An isoleucine on a helix of the target, a NIPSNAP domain-containing protein from an unclassified Mesorhizobium, was the landmark of this site: three side chains of the starting nanobody converged on it. All structures and outcomes described here were computed, and none was measured.

Target sequence: MTGVVVIQIHHLRSGAEADFAGNFETDAVPVLIGASGRLLGAFITEHAENSFPRLPVRLSENVFIAVTGFDSPEAHASYEAAVAASPQWQAADVTWRTETLRLTPTSQSLLR

Starting nanobody: QVQLVESGGGSVQAGGSLRLSCAASGYTSGISIMGWFRQAPGKEREGVAALSVKKGSTYYADSVKGRFTVSLDNAKNTVYLQMNSLKPEDTALYYCAAYEIVFRGGVMPLEYEYWGQGTQVTVSA

A model of the two together, with the target as the first chain:
Amino acid sequence: MTGVVVIQIHHLRSGAEADFAGNFETDAVPVLIGASGRLLGAFITEHAENSFPRLPVRLSENVFIAVTGFDSPEAHASYEAAVAASPQWQAADVTWRTETLRLTPTSQSLLR
Amino acid sequence: QVQLVESGGGSVQAGGSLRLSCAASGYTSGISIMGWFRQAPGKEREGVAALSVKKGSTYYADSVKGRFTVSLDNAKNTVYLQMNSLKPEDTALYYCAAYEIVFRGGVMPLEYEYWGQGTQVTVSA
């Protein structure tokens, strides 16, 4: 049983989504797995070509969302420390905001 | 569909070196990450080192940084763990693991994980 689930939302510059996802796979996921975390899912914004301008599409919202699992809050903290120290994982050039939510079966708290 | 076979374990005195090998066979083209884990008696399994197959990016646990090196020989589908300056605390059963991550339509889940049977490393004082 995974003790905590973490949802991390990276807000990206337009057009950076595919490269960010690739770098996450190659540079962050080895750290995640090595720290005994699990990748539960990762999602990017899907930008459909807009042939009908009445659709309410927020084209400026480019996100990469990672959903990860950890046995404890401490394991999540270890992963965060390891990615922060990683010379390979460098998200800052293409992100302008990152939001993190940590969910447990009995917790309603949000991580900031 | 993927089989992992570890080798290279054994007994060594503190300060010595060992090189572990993990040969992957079967349908290996989908493996994106390979790694090494260890479990000492009475302790939980812990990650030791991991490597991205595509880019070669590496992870090391703090307890092994500077002493252990993970590497990959793509031609042989074999990942290695070079262990230098071994300490009695490194005594454990060492496992190789391989992970297949699949990106589909904006979703990138961890699809499969594969484990070897382990190879014993014993470091005497």

With each chain numbered sequentially, that landmark was target I33. The nanobody's CDR1 and CDR2 lay along the helical stretch from target E25 to G34, while CDR3 reached a strand at target A42 to I44. Each candidate carried substitutions in the nanobody and was compared with the parent sequence, the best design up to that point.

The Y99→W/L110→E mutant was predicted to bind less avidly than the parent sequence. Tryptophan still met target I33, but glutamate gave up leucine's faint contact with target L39. Although binder Y59 and F103 gained contacts, binder I33, A50 and I101 lost theirs with target I33, P30 and V29, respectively. The larger ring may have nudged its neighbors off the helix.

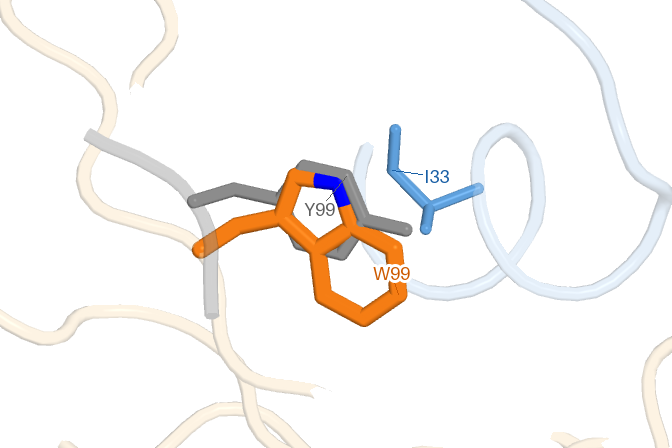
Y99→W beside target I33, with the old side chain gray, the new one orange and the target blue. In every panel, a dashed line is a polar contact in that particular model; some don't hold up in repeat predictions, and the text doesn't count them.

With I33→V/L51→I applied, predicted binding was enhanced, and this candidate became the parent sequence. Valine, one carbon smaller, stayed against target P30 and I33 but let go of V29, while binder M108 picked up target L39. Position 51 had no lasting contact in either form. The smaller side chain may have let the surfaces settle together, though neither substitution was tested alone.

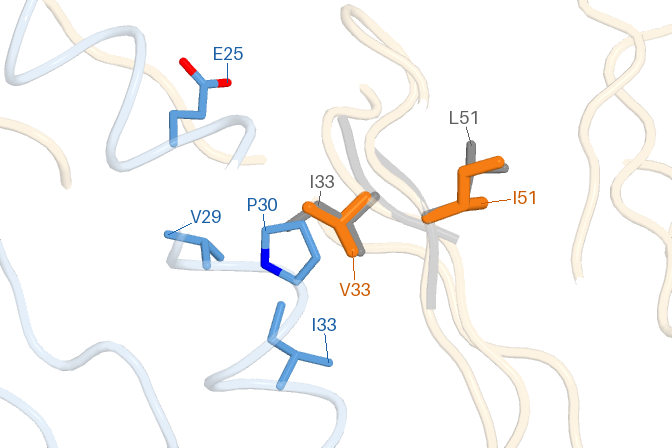
I33→V/L51→I with target E25, V29, P30 and I33.

G106→R/L110→T seemed, in the model, to hurt binding badly. Binder G106 had made a backbone hydrogen bond with target I44; arginine lost it and only grazed target A42, while T110 found no steady partner. Binder F103 also left target I44, and M108 left target A21 and F24. Glycine permits backbone shapes that other residues resist, which this strand pairing may have required.

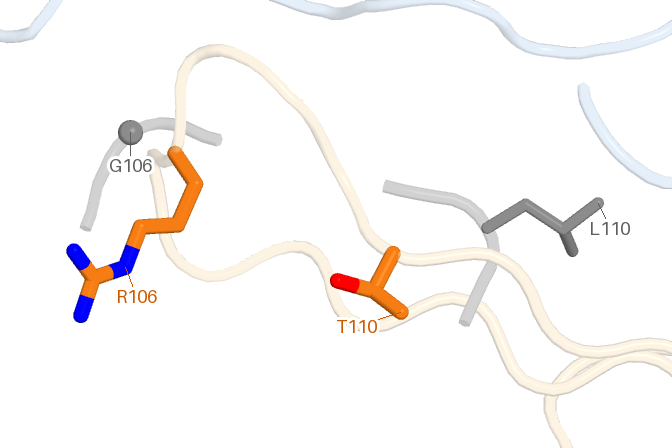
G106→R/L110→T, with the old binder laid onto the new pose and no target residue near enough to draw.

For F103→M/L110→T, the model expected binding to fall. The phenylalanine had spanned target A21 and I44, whereas methionine turned toward target E25 and F64. T110 again stayed unengaged, and binder M108 lost target A21, F24 and L39. A rigid ring probably filled the space between helix and strand better than a flexible chain.

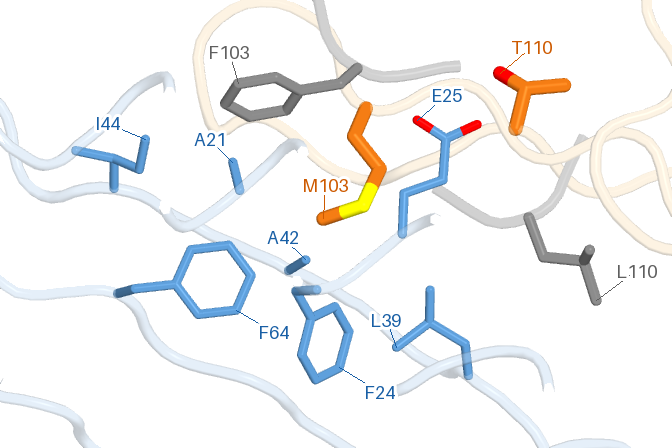
F103→M/L110→T among target residues including A21, E25, L39, I44 and F64.

The V33→T/K55→L mutant was expected to bind far less avidly than the parent sequence. It could not be placed reliably on the target, so only the old contacts offered clues. Threonine put a hydroxyl where valine had met the nonpolar target P30 and I33, and leucine removed the charge behind a salt bridge to target D27. Either could have been costly.

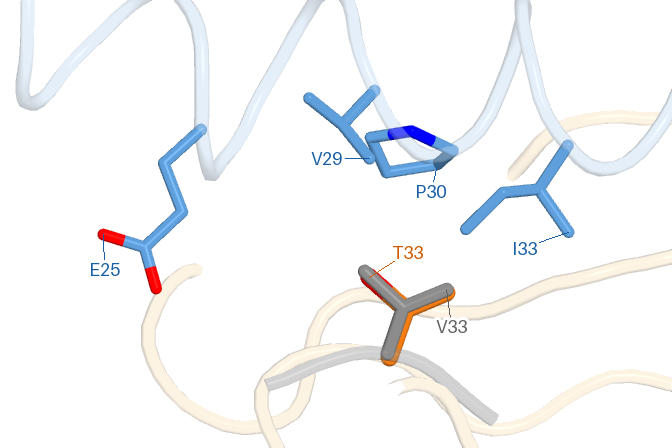
V33→T laid onto the parent's pose, near target E25, V29, P30 and I33.

With S52→P/Y99→S/L110→F applied, modelled binding was sharply reduced, and no trustworthy complex emerged. In the parent sequence, S52 had rested on target T26, Y99 had covered target I33, and L110 had brushed target L39. Proline may have strained CDR2, and serine could hardly replace an aromatic ring, but the three effects could not be separated.

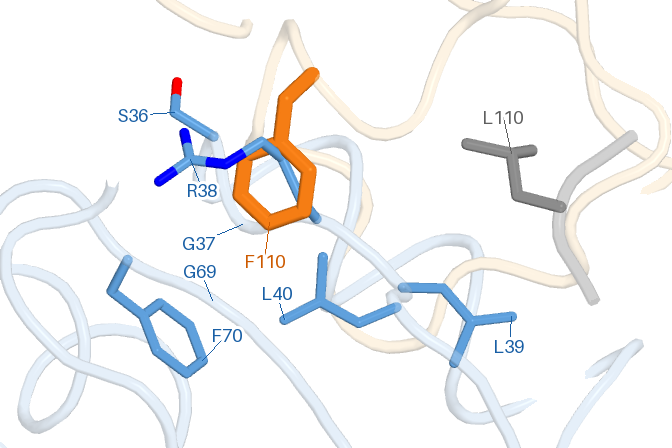
L110→F laid onto the parent's pose, near target residues including R38, L39 and L40.

S52→L/G106→F/V107→L appeared to do great harm to predicted binding. The pose became uncertain, leaving the new contacts unknown. The substitutions enlarged the residues that had faced target T26, I44 and F43, respectively, so crowding at both helix and strand was a plausible cause.

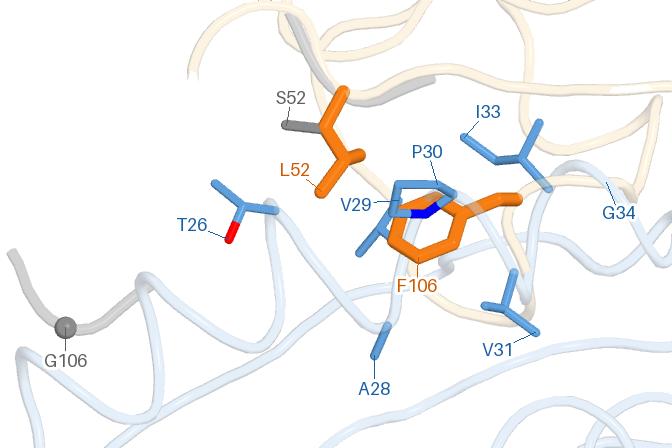
G106→F and S52→L laid onto the parent's pose, with target residues including T26, P30 and I33.

For S32→T/M108→L, the model expected binding to fall steeply. Methionine had reached target A21, F24, E25, L39 and A42 while its backbone bonded to A42; leucine touched only target F43. The bond between binder G106 and target I44 vanished too, as did the hydrogen bond from binder position 32 to target E25. The shorter, branched leucine may have failed to anchor CDR3 along the strand.

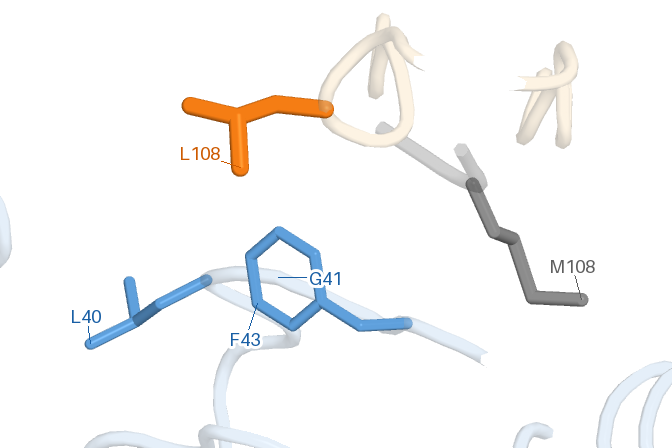
M108→L near target L40, G41 and F43, with the old binder laid onto the new pose.

The I51→V/Y59→F/G105→L mutant was predicted to bind much more weakly than the parent sequence, and its placement was unreliable. Of the replaced residues, only Y59 had steadily touched the target, at V31 and G34. Losing its hydroxyl or restricting the loop at binder G105 might have mattered, but the contacts did not settle the cause.

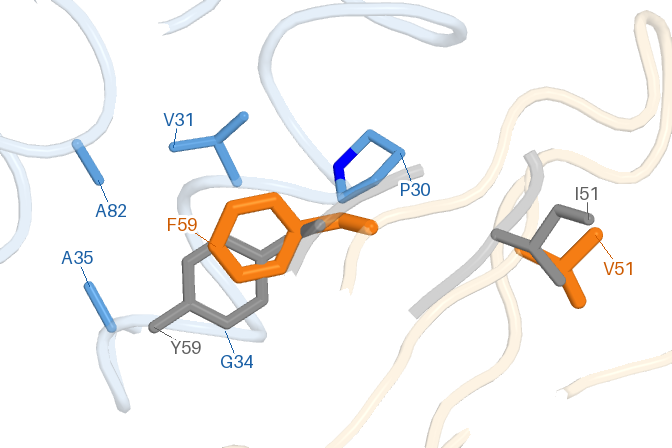
Y59→F and I51→V with target P30, V31, G34, A35 and A82.

With S57→G/G106→L/V107→I applied, computed binding was greatly reduced, and no dependable pose was found. Glycine removed the hydroxyl of a serine that had hydrogen bonded to target D27 and Q88. The other substitutions altered the segment lying on target F43 and I44, once more replacing the glycine that may have enabled that pairing.

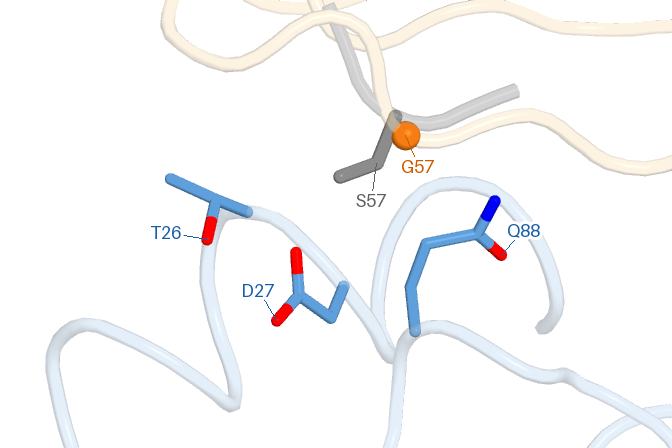
S57→G beside target T26, D27 and Q88.

A50→G/S57→N seemed to hurt predicted binding severely. The model offered no convincing arrangement of the two proteins. Glycine took away the methyl group that had touched target P30, and asparagine, though polar, may have been too long to reproduce serine's hydrogen bonds to target D27 and Q88.

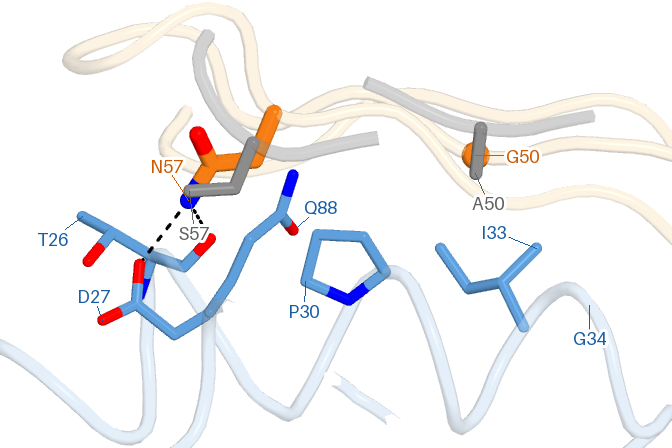
A50→G/S57→N with target residues including D27, P30 and Q88.

For Y99→R/G105→D, the model expected a large drop in binding and could not position the nanobody with confidence. Arginine brought a charge to where tyrosine had covered target I33, probably a poor match for that hydrocarbon surface. Binder G105 had made no steady contact, so aspartate may have acted through loop shape.

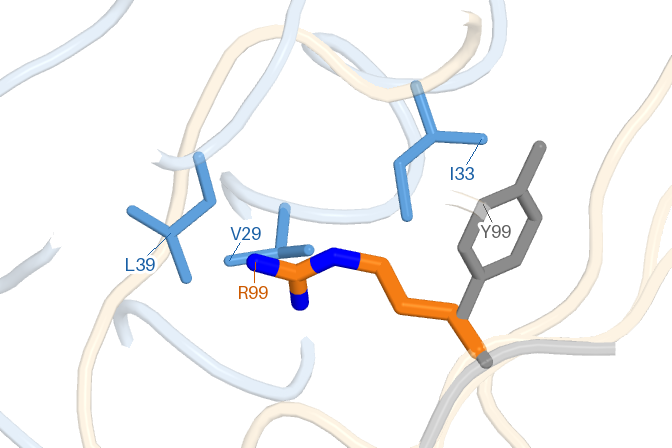
Y99→R laid onto the parent's pose, near target V29, I33 and L39.

The V33→I/V102→P/F103→L mutant was expected to bind less avidly than the parent sequence. Isoleucine regained target V29, and position 102 remained out of contact. Leucine kept target A21 but exchanged I44 for E25, while binder M108 lost target F24. As with methionine earlier, an aliphatic residue at binder position 103 missed target I44, which may have contributed.

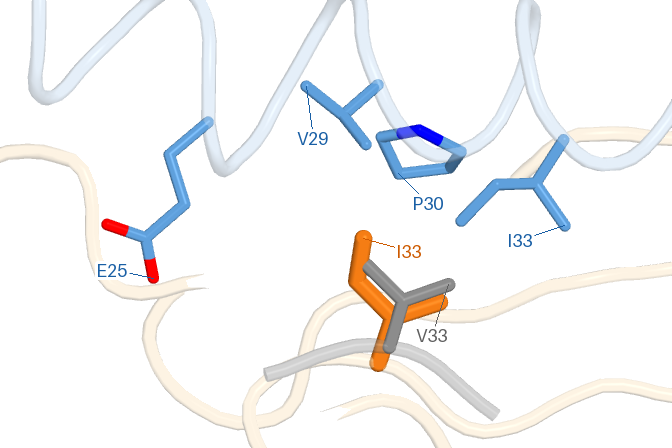
V33→I with target E25, V29, P30 and I33.

With L110→T/E111→P applied, predicted binding was enhanced, and both substitutions were carried forward. Where leucine had only skimmed target L39, threonine hydrogen bonded to the backbone of target L39 and L40. Proline, replacing an unengaged glutamate, settled against that same L39. T110 had made no such bonds in two earlier candidates, so the rigid proline may have held it in position.

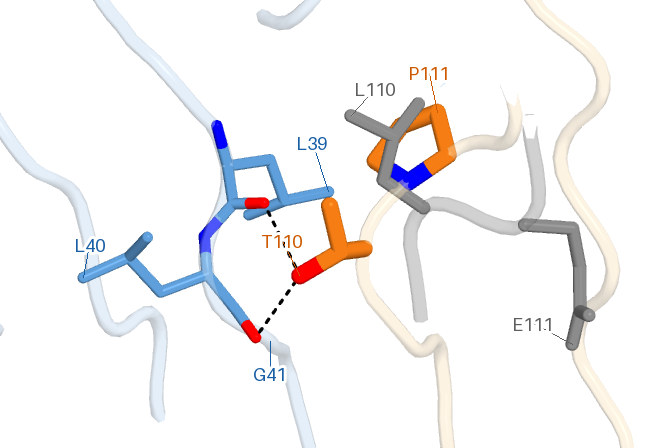
L110→T/E111→P beside target L39, L40 and G41.

S52→N/S57→D/Y59→F appeared very damaging to modelled binding, and left the pose unresolved. All three original residues had lain along the helix, at target T26, D27, V31 and G34. Aspartate replaced a hydrogen bond partner of target D27 with a like charge, making repulsion one reasonable suspect.

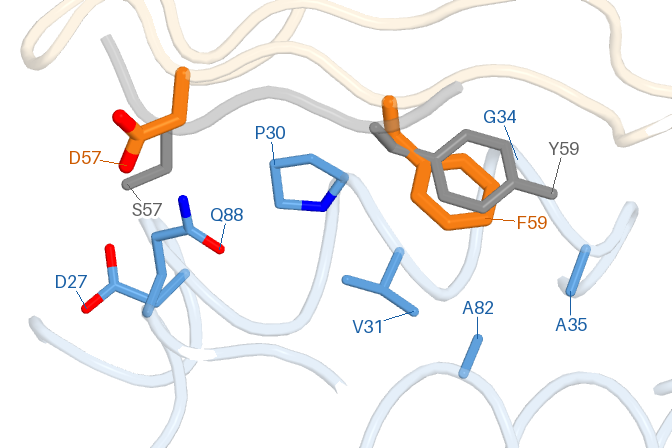
Y59→F and S57→D with target residues including D27, V31, G34 and Q88.

For I101→Y/P109→Y, the model expected binding to fall a long way. Y101 reached target V29 and L39 as well as E25, but Y109 lost proline's light contact with target L39 and G41. Binder T110 lost its bond to target L39, F103 left target A21, and M108 left target F24. The extra packing apparently came at the expense of the rest of CDR3.

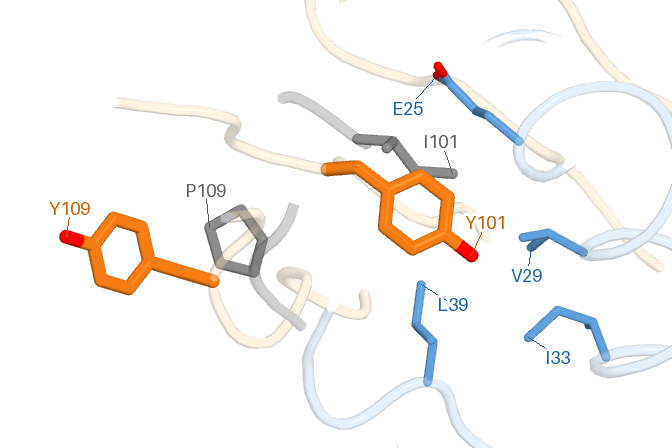
I101→Y/P109→Y with target E25, V29, I33 and L39.

The A50→M/I51→L/Y112→T mutant was predicted to bind more avidly, and it became the parent sequence. Alanine had touched only target P30, whereas methionine extended across P30, I33 and G34, although binder K54 slipped away from target T26. Positions 51 and 112 had no steady contact before or after. Fuller coverage of the nonpolar helix face was the likeliest explanation, but methionine was not tested alone.

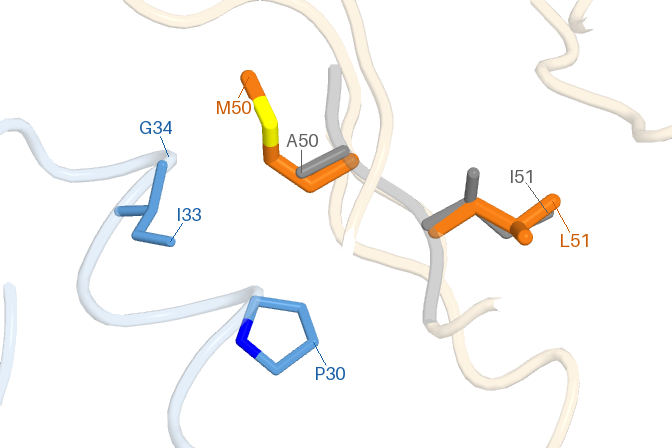
A50→M and I51→L with target P30, I33 and G34.

With M50→A/T110→L/P111→D applied, predicted binding was heavily reduced. Alanine no longer reached target G34, leucine lost the hydrogen bonds to target L39 and L40, and aspartate did not replace proline's packing against L39. New contacts elsewhere, including a bond from the binder's G47 backbone to target S36, evidently did not compensate.

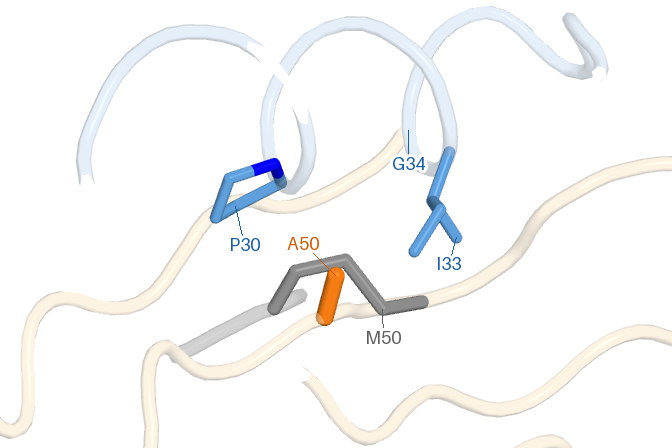
M50→A beside target P30, I33 and G34.

K54→T/M108→S seemed, by the model's estimate, to weaken binding greatly. Threonine lost the salt bridge to target E25 and merely grazed T26. Serine kept the backbone bond to target A42 but lost methionine's packing on target F24, E25, L39 and A42, and binder F103 left target I44. Backbone pairing was apparently not enough without these side chains.

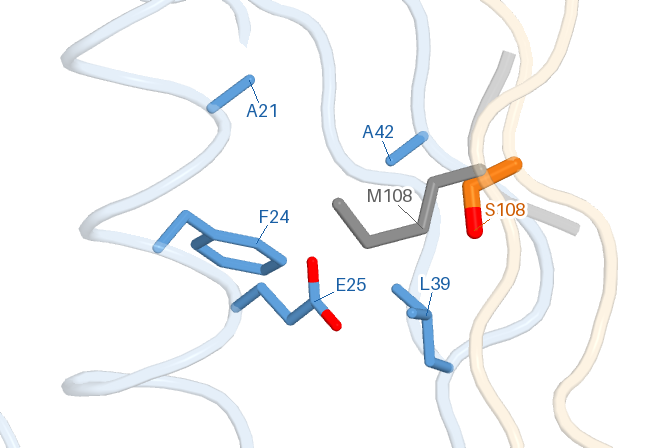
M108→S with target A21, F24, E25, L39 and A42.

The best design overall was the A50→M/I51→L/Y112→T candidate. Because position 51 had returned to leucine, it differed from the start by I33→V/A50→M/L110→T/E111→P/Y112→T. It was predicted to bind far better than the starting nanobody, with a confidently modelled interface.

Final sequence: QVQLVESGGGSVQAGGSLRLSCAASGYTSGISVMGWFRQAPGKEREGVAMLSVKKGSTYYADSVKGRFTVSLDNAKNTVYLQMNSLKPEDTALYYCAAYEIVFRGGVMPTPTEYWGQGTQVTVSA

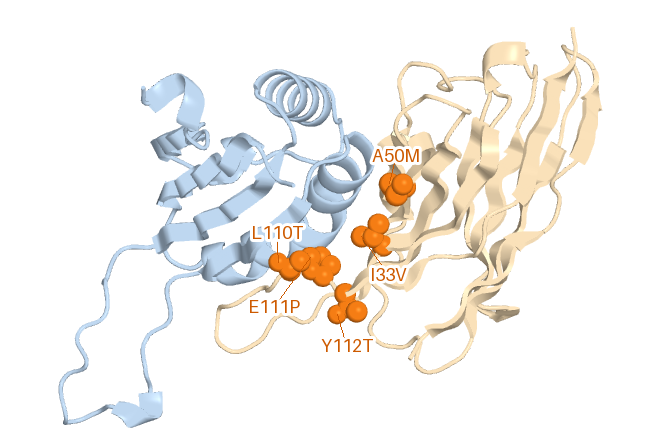
The whole final complex, with the target pale blue, the binder pale orange and the side chains that differ from the start as orange spheres.

Along the helix, the predictions favored nonpolar cover for target P30, V31, I33 and G34: a compact valine at binder position 33, a long methionine at 50, and the aromatic rings of F37, Y59 and Y99. The acidic target E25 and D27 were best matched by binder lysines at 54 and 55 and hydrogen-bonding serines at 32 and 57, with another small serine at 52 against target T26.

Along the strand, they favored binder G106 and M108 pairing with the backbone of target I44 and A42, the methionine side chain reaching target F24 and L39, and binder F103 spanning target A21 and I44. Binder T110 and P111 together extended that contact to target L39 and L40. Since substitutions always came in groups, cautions about single positions remained inferences, but the predictions argued against any side chain at binder position 106, a shorter one at 108, loss of the ring at 103, removal of either lysine, an acid facing target D27, and added bulk that disturbed CDR3's hold on the strand.